Biochemist: The target is the ribonuclease P protein component from Vibrio vulnificus: MNTYAFNRELRLLTPEHYQNVFQQAHRAGSPHFTIIARNNNLSHPRLGLAVPKKQIKTAVGRNRFKRLARESFRNTQHQLPNKDFVVIAKKSAQDLSNEELFKLFDKLWHRLSRPSRG

The starting binder is a nanobody: EVQLVESGGGLVQPGGSLTLSCAASGFTLDSPVDAWYRQAPGKKRELVAGISSGGSTEYMDSVKGRFTISRDNAKNSVYLQMNSLRAEDTAVYYCARLDIFEELGIPFLHWGQGTLVTVSS

Backbone model:
Amino acid sequence: MNTYAFNRELRLLTPEHYQNVFQQAHRAGSPHFTIIARNNNLSHPRLGLAVPKKQIKTAVGRNRFKRLARESFRNTQHQLPNKDFVVIAKKSAQDLSNEELFKLFDKLWHRLSRPSRG
Amino acid sequence: EVQLVESGGGLVQPGGSLTLSCAASGFTLDSPVDAWYRQAPGKKRELVAGISSGGSTEYMDSVKGRFTISRDNAKNSVYLQMNSLRAEDTAVYYCARLDIFEELGIPFLHWGQGTLVTVSS
Repeated sequence: MNTYAFNRELRLLTPEHYQNVFQQAHRAGSPHFTIIARNNNLSHPRLGLAVPKKQIKTAVGRNRFKRLARESFRNTQHQLPNKDFVVIAKKSAQDLSNEELFKLFDKLWHRLSRPSRG
Repeated sequence: EVQLVESGGGLVQPGGSLTLSCAASGFTLDSPVDAWYRQAPGKKRELVAGISSGGSTEYMDSVKGRFTISRDNAKNSVYLQMNSLRAEDTAVYYCARLDIFEELGIPFLHWGQGTLVTVSS
């Protein structure tokens, strides 16, 4: 059962959406993947995924990482700031269990959710 | 080597239909987004439609309800179904596929050579 849907509006859908994030991204990194983020002008966060073949060579591995990333984002979406996020996988992400990946996602989401002091 | 090859362009009367195809080679099925762009004479290239790896789509306002982007992962191909064509749709149509270089985090957009669509009586 899915408590929080991953609707079309929560996704980066165009090349420009992705390119815009990279231009002025804040980064939260780990040995296993990086999340970059940029403020958007929406009332909700959005997610994009980059799982390069050179990093995770099997389709099964890439699909697993994508599924886990989407699940983590979907379940966290109401605590996330109004930013566009891109998750960029590294080779060693394959070596982590689902539970280890979810804990790491939660840590990085938290680092990118800190409010700015105004 | 990475290649995108468009086909299906041609001359069509107003109200007609065309299907554009884009065959990709040298890419994985896991590209974050594929898109169609077009460039009319004397104008800037503009996004027509995009489709994410999860299948969600986006369209420019003037083509919504008339054009449909789709992808066939088994054939590593992207399509643009164009219905109810108008003279204003006349343009060279380009397929594009986003790649992101892993360690540098640099986005790179691959382009096809384009296919001409002419809507004229």

Where do they meet?

Structural biologist: The site centres on target P15, Y18 and F22, with basic R8, R11, R62 and K66 around them. Both chains are numbered sequentially, without an antibody scheme. All structures and binding outcomes here are computed, not measured.

Biochemist: What does V33Q do in the binder's CDR1?

Structural biologist: V33 rests against target T14, P15 and Y18. The candidate ranks far lower. No reliable pose emerges, but glutamine may be too long and polar for this largely nonpolar patch.

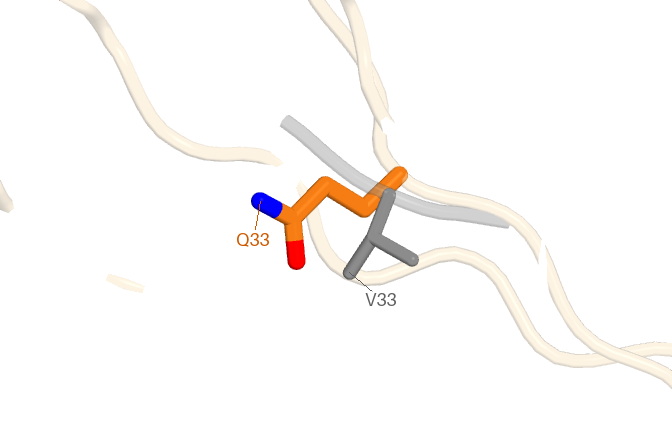
V33Q, with the old binder laid onto the new pose, shows the old side chain in gray and the new in orange, with no target residue (otherwise blue) close enough to draw. The close-ups each come from a single predicted structure, whose polar contacts are dashed; some don't hold up in repeat predictions, and the text doesn't count them.

Biochemist: And T57D in CDR2?

Structural biologist: T57 makes a backbone hydrogen bond to target R8. This one probably ranks lower. Aspartate forms a salt bridge with R8 while binder E58 loses its own, so the acids may compete for one partner.

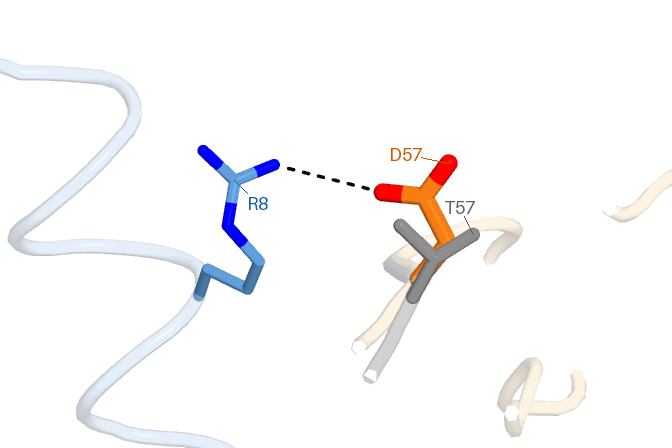
T57D is shown with target R8.

Biochemist: What about E102D in CDR3?

Structural biologist: E102 only grazes target I88. The candidate ranks higher and becomes the parent sequence, the base for further mutations. Aspartate brushes target F22 and I88, while binder E103 gains target T34 and I88, and binder L98 gains target P15. The benefit may come from how the loop settles.

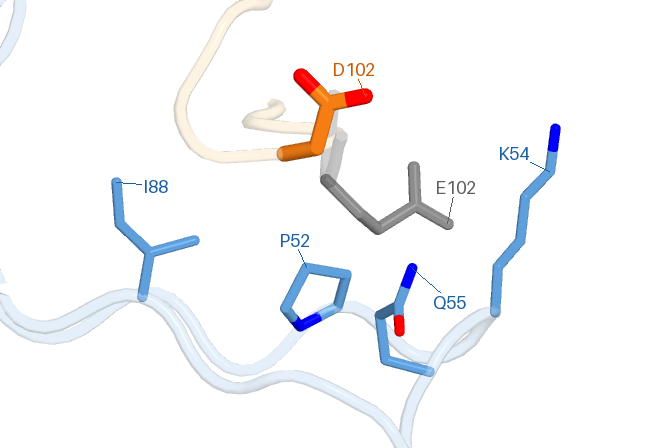
E102D is shown with target P52, K54, Q55 and I88.

Biochemist: How does E58A in CDR2 fare?

Structural biologist: E58 forms a salt bridge with target R8 and lies against L13 and T14. The ranking hardly moves, so the parent sequence stays. Alanine keeps only L13, though new contacts from binder P32 to target A50 and binder S56 to target R8 may compensate.

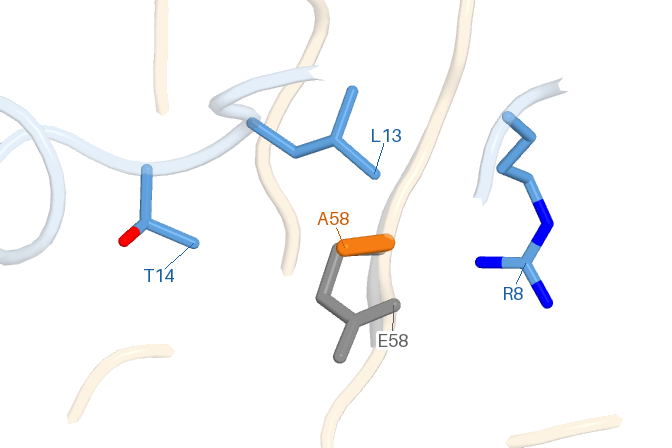
E58A is shown with target R8, L13 and T14.

Biochemist: Suppose S52T and G105P come together?

Structural biologist: S52 in CDR2 skims target L12 and L13, and G105 in CDR3 skims F22. The pair ranks slightly higher and is carried forward. Threonine settles against target L13, and proline against F22 and I88, although the contacts recently gained by binder L98 and E103 disappear. Added nonpolar contact may help, but neither mutation can be credited alone.

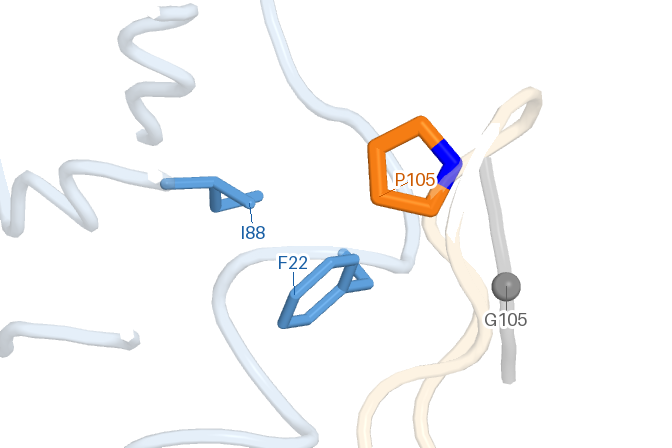
G105P is shown with target F22 and I88.

Biochemist: What happens with P107Y in CDR3?

Structural biologist: P107 sits against target Q19 and F22. Tyrosine ranks lower. It keeps both partners, and binder L29 and I100 gain contacts, so the contacts do not explain the drop.

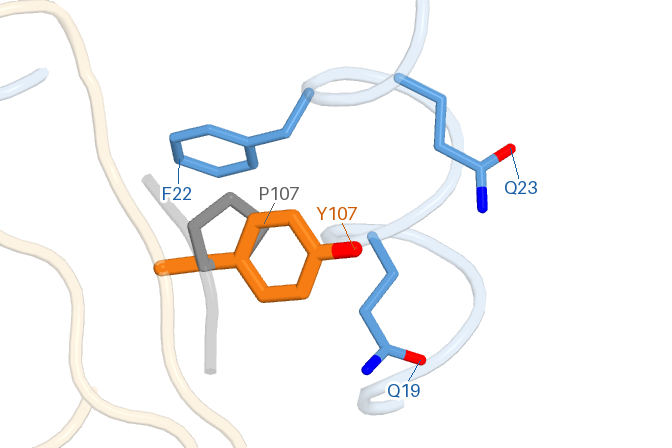
P107Y is shown with target Q19, F22 and Q23.

Biochemist: And D30E with P32Y in CDR1?

Structural biologist: D30 lies against target R62 and forms salt bridges with R62 and K66, while P32 touches target Y18 and A50. Together the mutations rank far lower. Glutamate keeps both bridges but less contact with R62, tyrosine loses Y18, and binder Y37 loses target P15. The bulky ring may be responsible, but the effects are not separated.

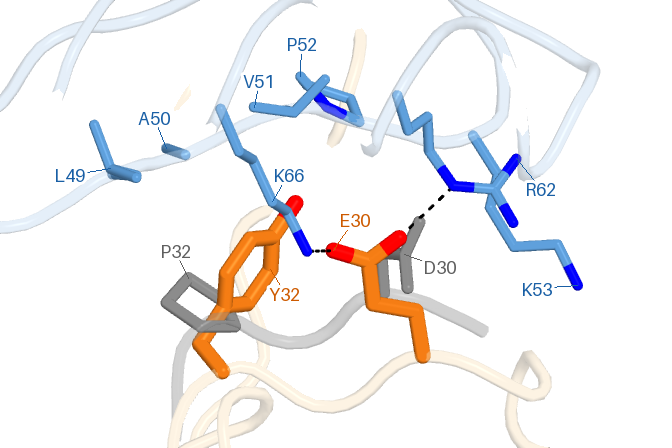
D30E and P32Y are shown with target residues including A50, R62 and K66.

Biochemist: What about D102P?

Structural biologist: D102 now has only glancing contact with target K54 and Q55. Proline ranks higher and joins the parent sequence. It fits against target P52 and Q55, and binder I100 reaches target I88. Its ring plausibly adds contact while restraining CDR3 in a suitable shape.

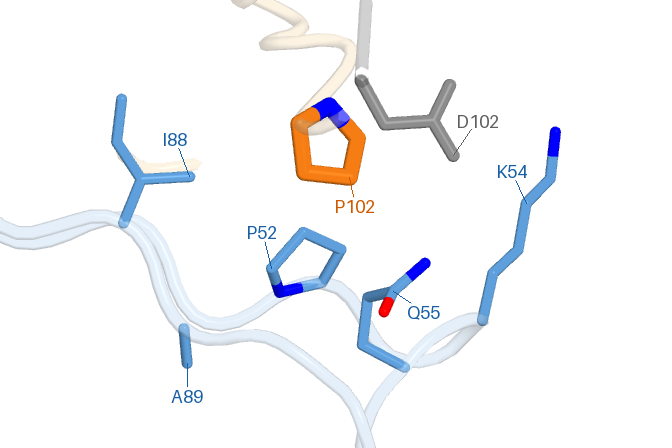
D102P is shown with target P52, K54, Q55, I88 and A89.

Biochemist: How does V33I compare?

Structural biologist: V33 still meets target T14, P15 and Y18. Isoleucine ranks about level and is not kept. It holds those partners and adds L13, while binder P32 loses target A50. Set beside glutamine, this suggests a preference for branched, nonpolar side chains.

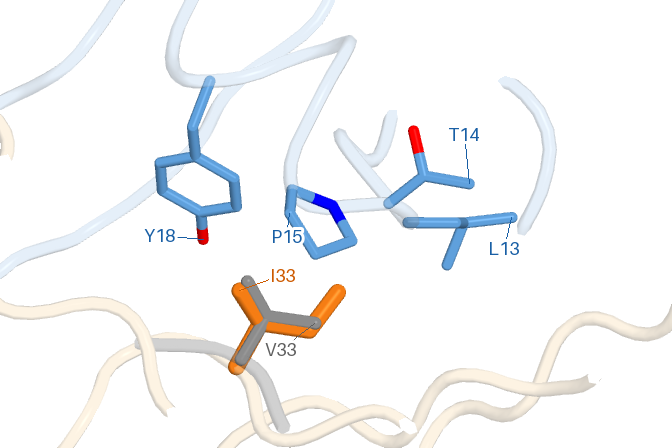
V33I is shown with target L13, T14, P15 and Y18.

Biochemist: And L29A in CDR1?

Structural biologist: L29 scarcely reaches target K53. The candidate ranks lower. Alanine grazes K53 too, but CDR3 trades contacts, with binder P102 losing target P52 and binder P105 losing target F22 as both find other partners. Leucine may support the binder's own loop structure.

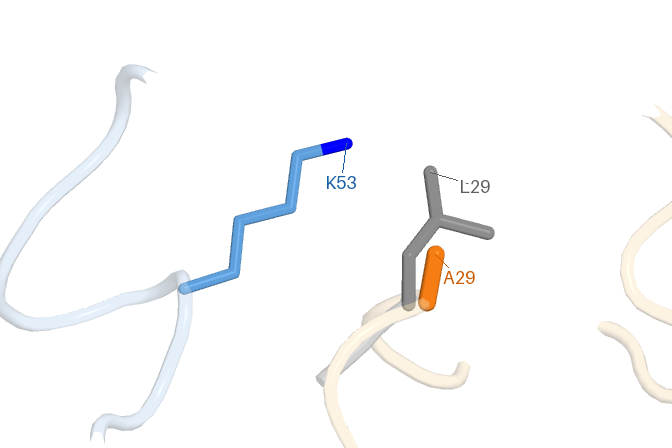
L29A is shown with target K53.

Biochemist: What does P32W do?

Structural biologist: P32 nestles against target Y18 and A50. Tryptophan ranks far lower. It keeps both and adds F22, but binder D30 loses its salt bridges to target R62 and K66. The large ring probably pushes CDR1 out of position.

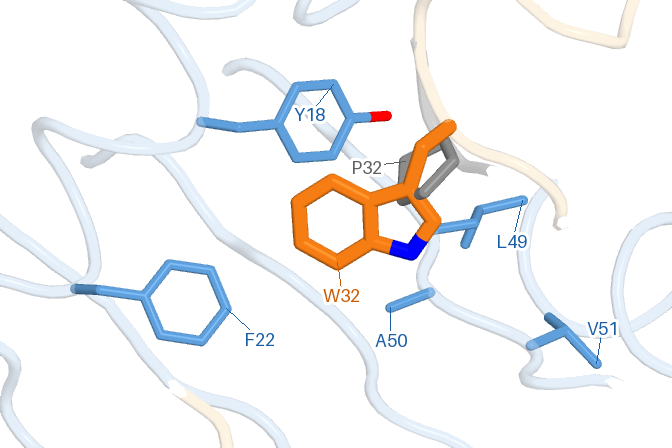
P32W is shown with target Y18, F22, L49, A50 and V51.

Biochemist: And P107H?

Structural biologist: Proline's partners are again target Q19 and F22. The ranking is essentially unchanged, and proline stays. Histidine holds both, with gains and losses elsewhere. Tyrosine holds them too, so these contacts alone cannot tell us which ring is tolerated.

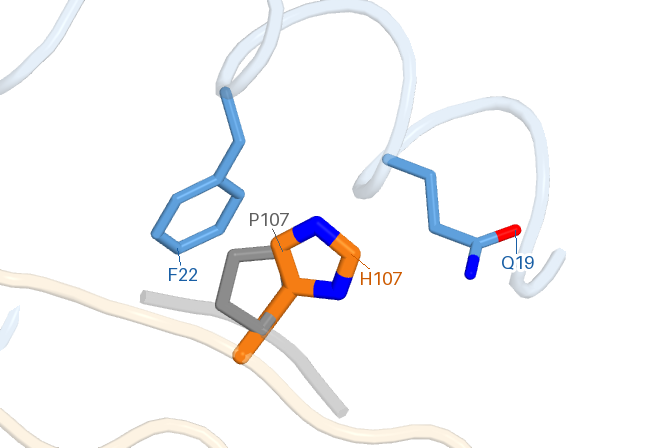
P107H is shown with target Q19 and F22.

Biochemist: What does E58A do in the present parent sequence?

Structural biologist: E58 still pairs with target R8 and touches L13 and T14. This time alanine ranks far lower. Again it keeps only L13, but now binder P32 loses target A50 and binder I100 loses target I88, while binder F27 and L29 gain contacts. The intervening mutations may have changed how the interface adjusts, so tolerance in one background need not transfer.

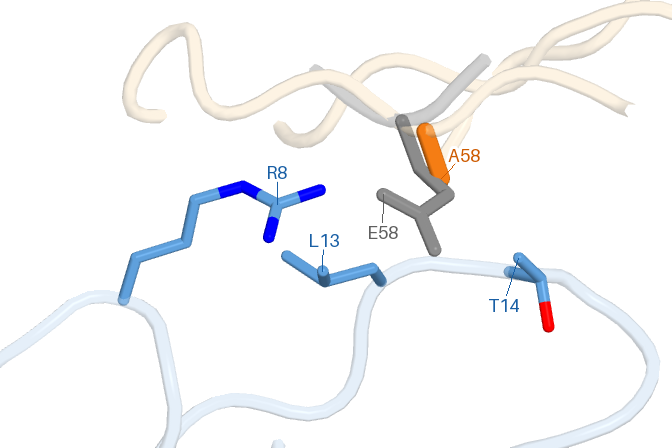
E58A is shown with target R8, L13 and T14.

Biochemist: How about D30L?

Structural biologist: D30 pairs its charge with target R62 and K66. The candidate ranks far lower. Leucine still touches R62 but can form neither salt bridge, which suggests this basic patch needs an acid.

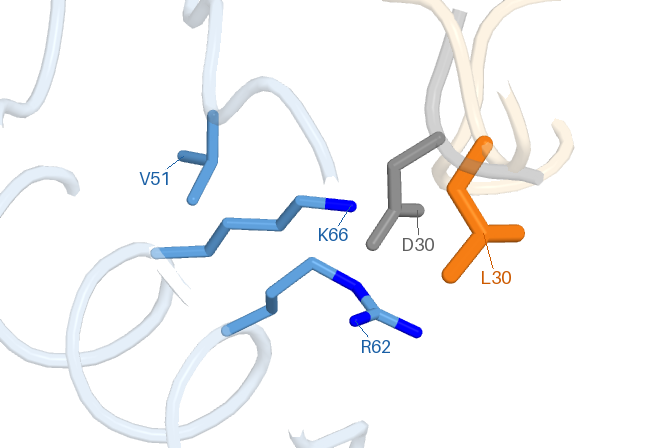
D30L is shown with target V51, R62 and K66.

Biochemist: And E58F together with P105D?

Structural biologist: E58 engages target R8, L13 and T14, while P105 covers target F22 and I88. The combination ranks far lower. The binder cannot be placed reliably. Aspartate may suit that hydrophobic patch poorly, but either mutation could be responsible.

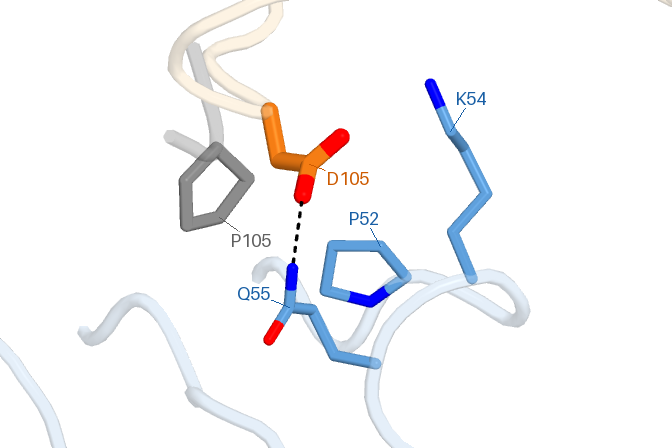
P105D is shown with target P52, K54 and Q55, with the old binder laid onto the new pose.

Biochemist: What about P105R alone?

Structural biologist: It replaces the same proline against target F22 and I88, and ranks lower. Arginine lies against target R27 instead, bringing positive charges together, and binder D30 loses its bridge to target K66. Repulsion and lost nonpolar contact are likely costs.

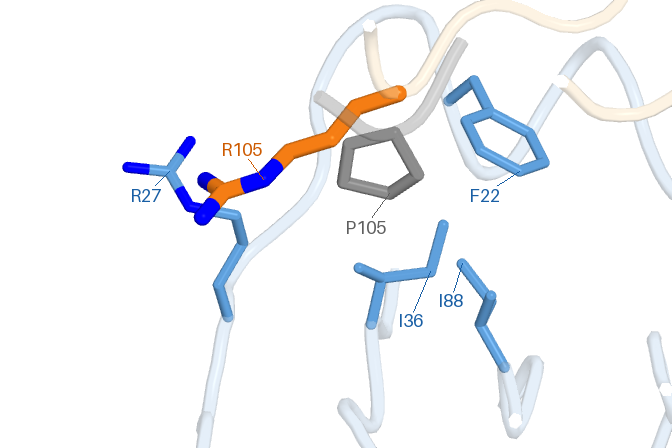
P105R is shown with target F22, R27, I36 and I88.

Biochemist: How does P32V fare?

Structural biologist: P32 contacts target Y18 and A50. Valine ranks about the same, so the parent sequence stands. It preserves both contacts, suggesting that compact size matters more than proline's ring. Binder D30 loses its bridge to target K66, but binder S53 gains a hydrogen bond to that lysine.

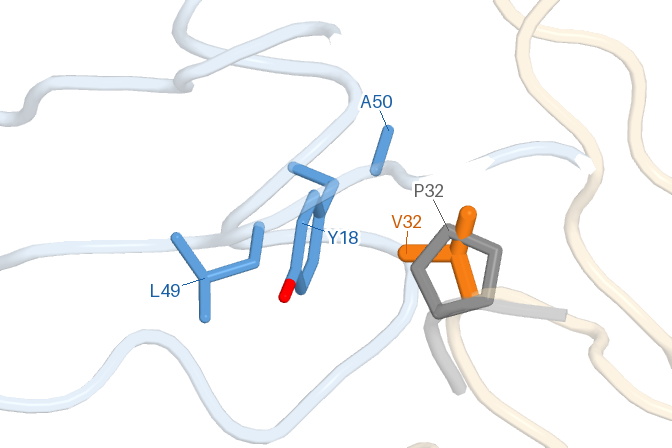
P32V is shown with target Y18, L49 and A50.

Biochemist: And G50V in CDR2?

Structural biologist: G50 makes only faint contact with target L13. The mutation ranks lower. Valine reaches target T14, but binder V33 loses target T14 and Y18, and binder Y37 loses contact with target E16. The added bulk seems to wedge these neighbours away.

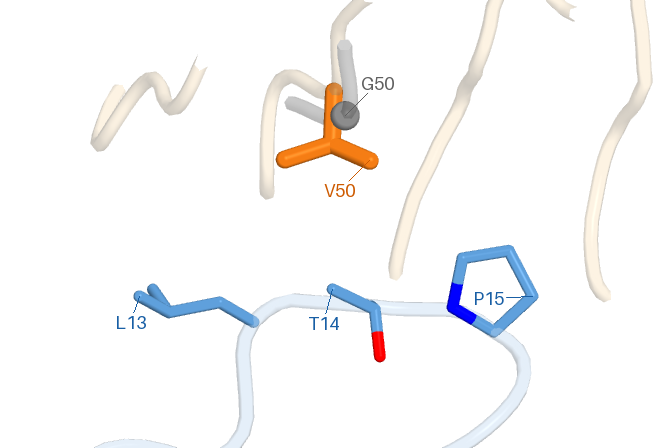
G50V is shown with target L13, T14 and P15.

Biochemist: What does E58W do?

Structural biologist: E58 bridges to target R8 and leans on L13 and T14. Tryptophan ranks roughly level and is not adopted. It gives up the bridge but keeps L13 and T14, and binder E103 gains a hydrogen bond to target Q55. In this background, covering that surface may matter more than charge.

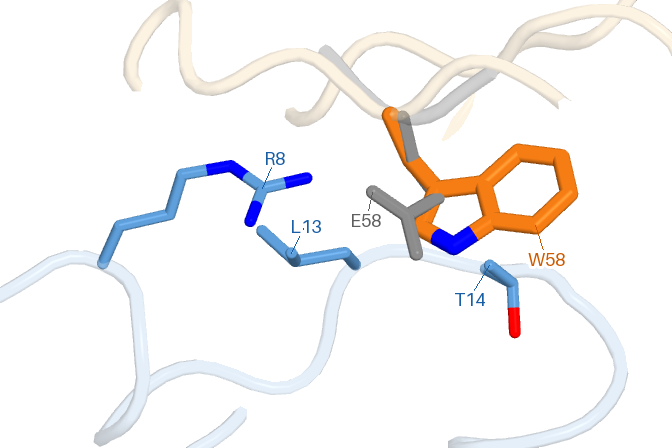
E58W is shown with target R8, L13 and T14.

Biochemist: Which design comes out best overall?

Structural biologist: The one carrying S52T, G105P and E102P, reached through E102D. It ranks far higher than the start and has a confidently predicted interface: EVQLVESGGGLVQPGGSLTLSCAASGFTLDSPVDAWYRQAPGKKRELVAGITSGGSTEYMDSVKGRFTISRDNAKNSVYLQMNSLRAEDTAVYYCARLDIFPELPIPFLHWGQGTLVTVSS

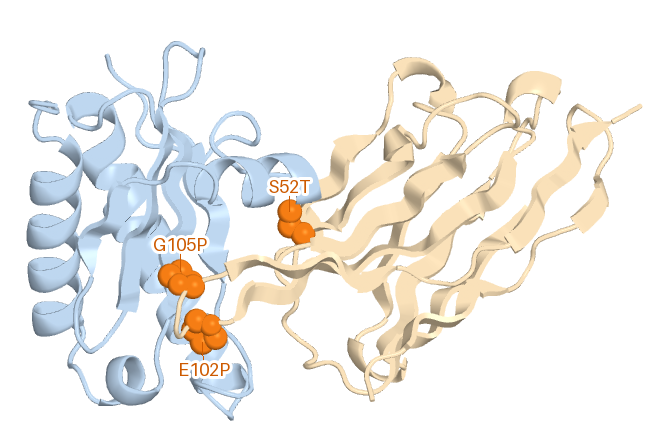
The final complex shows the target in pale blue and the binder in pale orange, with side chains that differ from the start as orange spheres.

Biochemist: So what does this target want from a binder?

Structural biologist: The predictions favor a snug, largely nonpolar interface with polar anchors. Binder V33, A35, Y37, L47, T52, L98 and L109 cover target L13, T14, P15 and Y18, while binder I100, P105 and P107 surround target F22. Binder Y37, S56 and T57 supply hydrogen bonds to target E16, R11 and R8, respectively.

On the binder, they favor aspartate at 30 facing target R62 and K66, proline or valine at 32, valine or isoleucine at 33, and proline at 102 and 105. Leucine at 29 and glycine at 50 are worth retaining, as is a side chain at 58 that reaches target T14, such as glutamate or tryptophan. They argue against large aromatics at 32, glutamine at 33, tyrosine at 107, arginine at 105 beside target R27, and probably an extra acid at 57.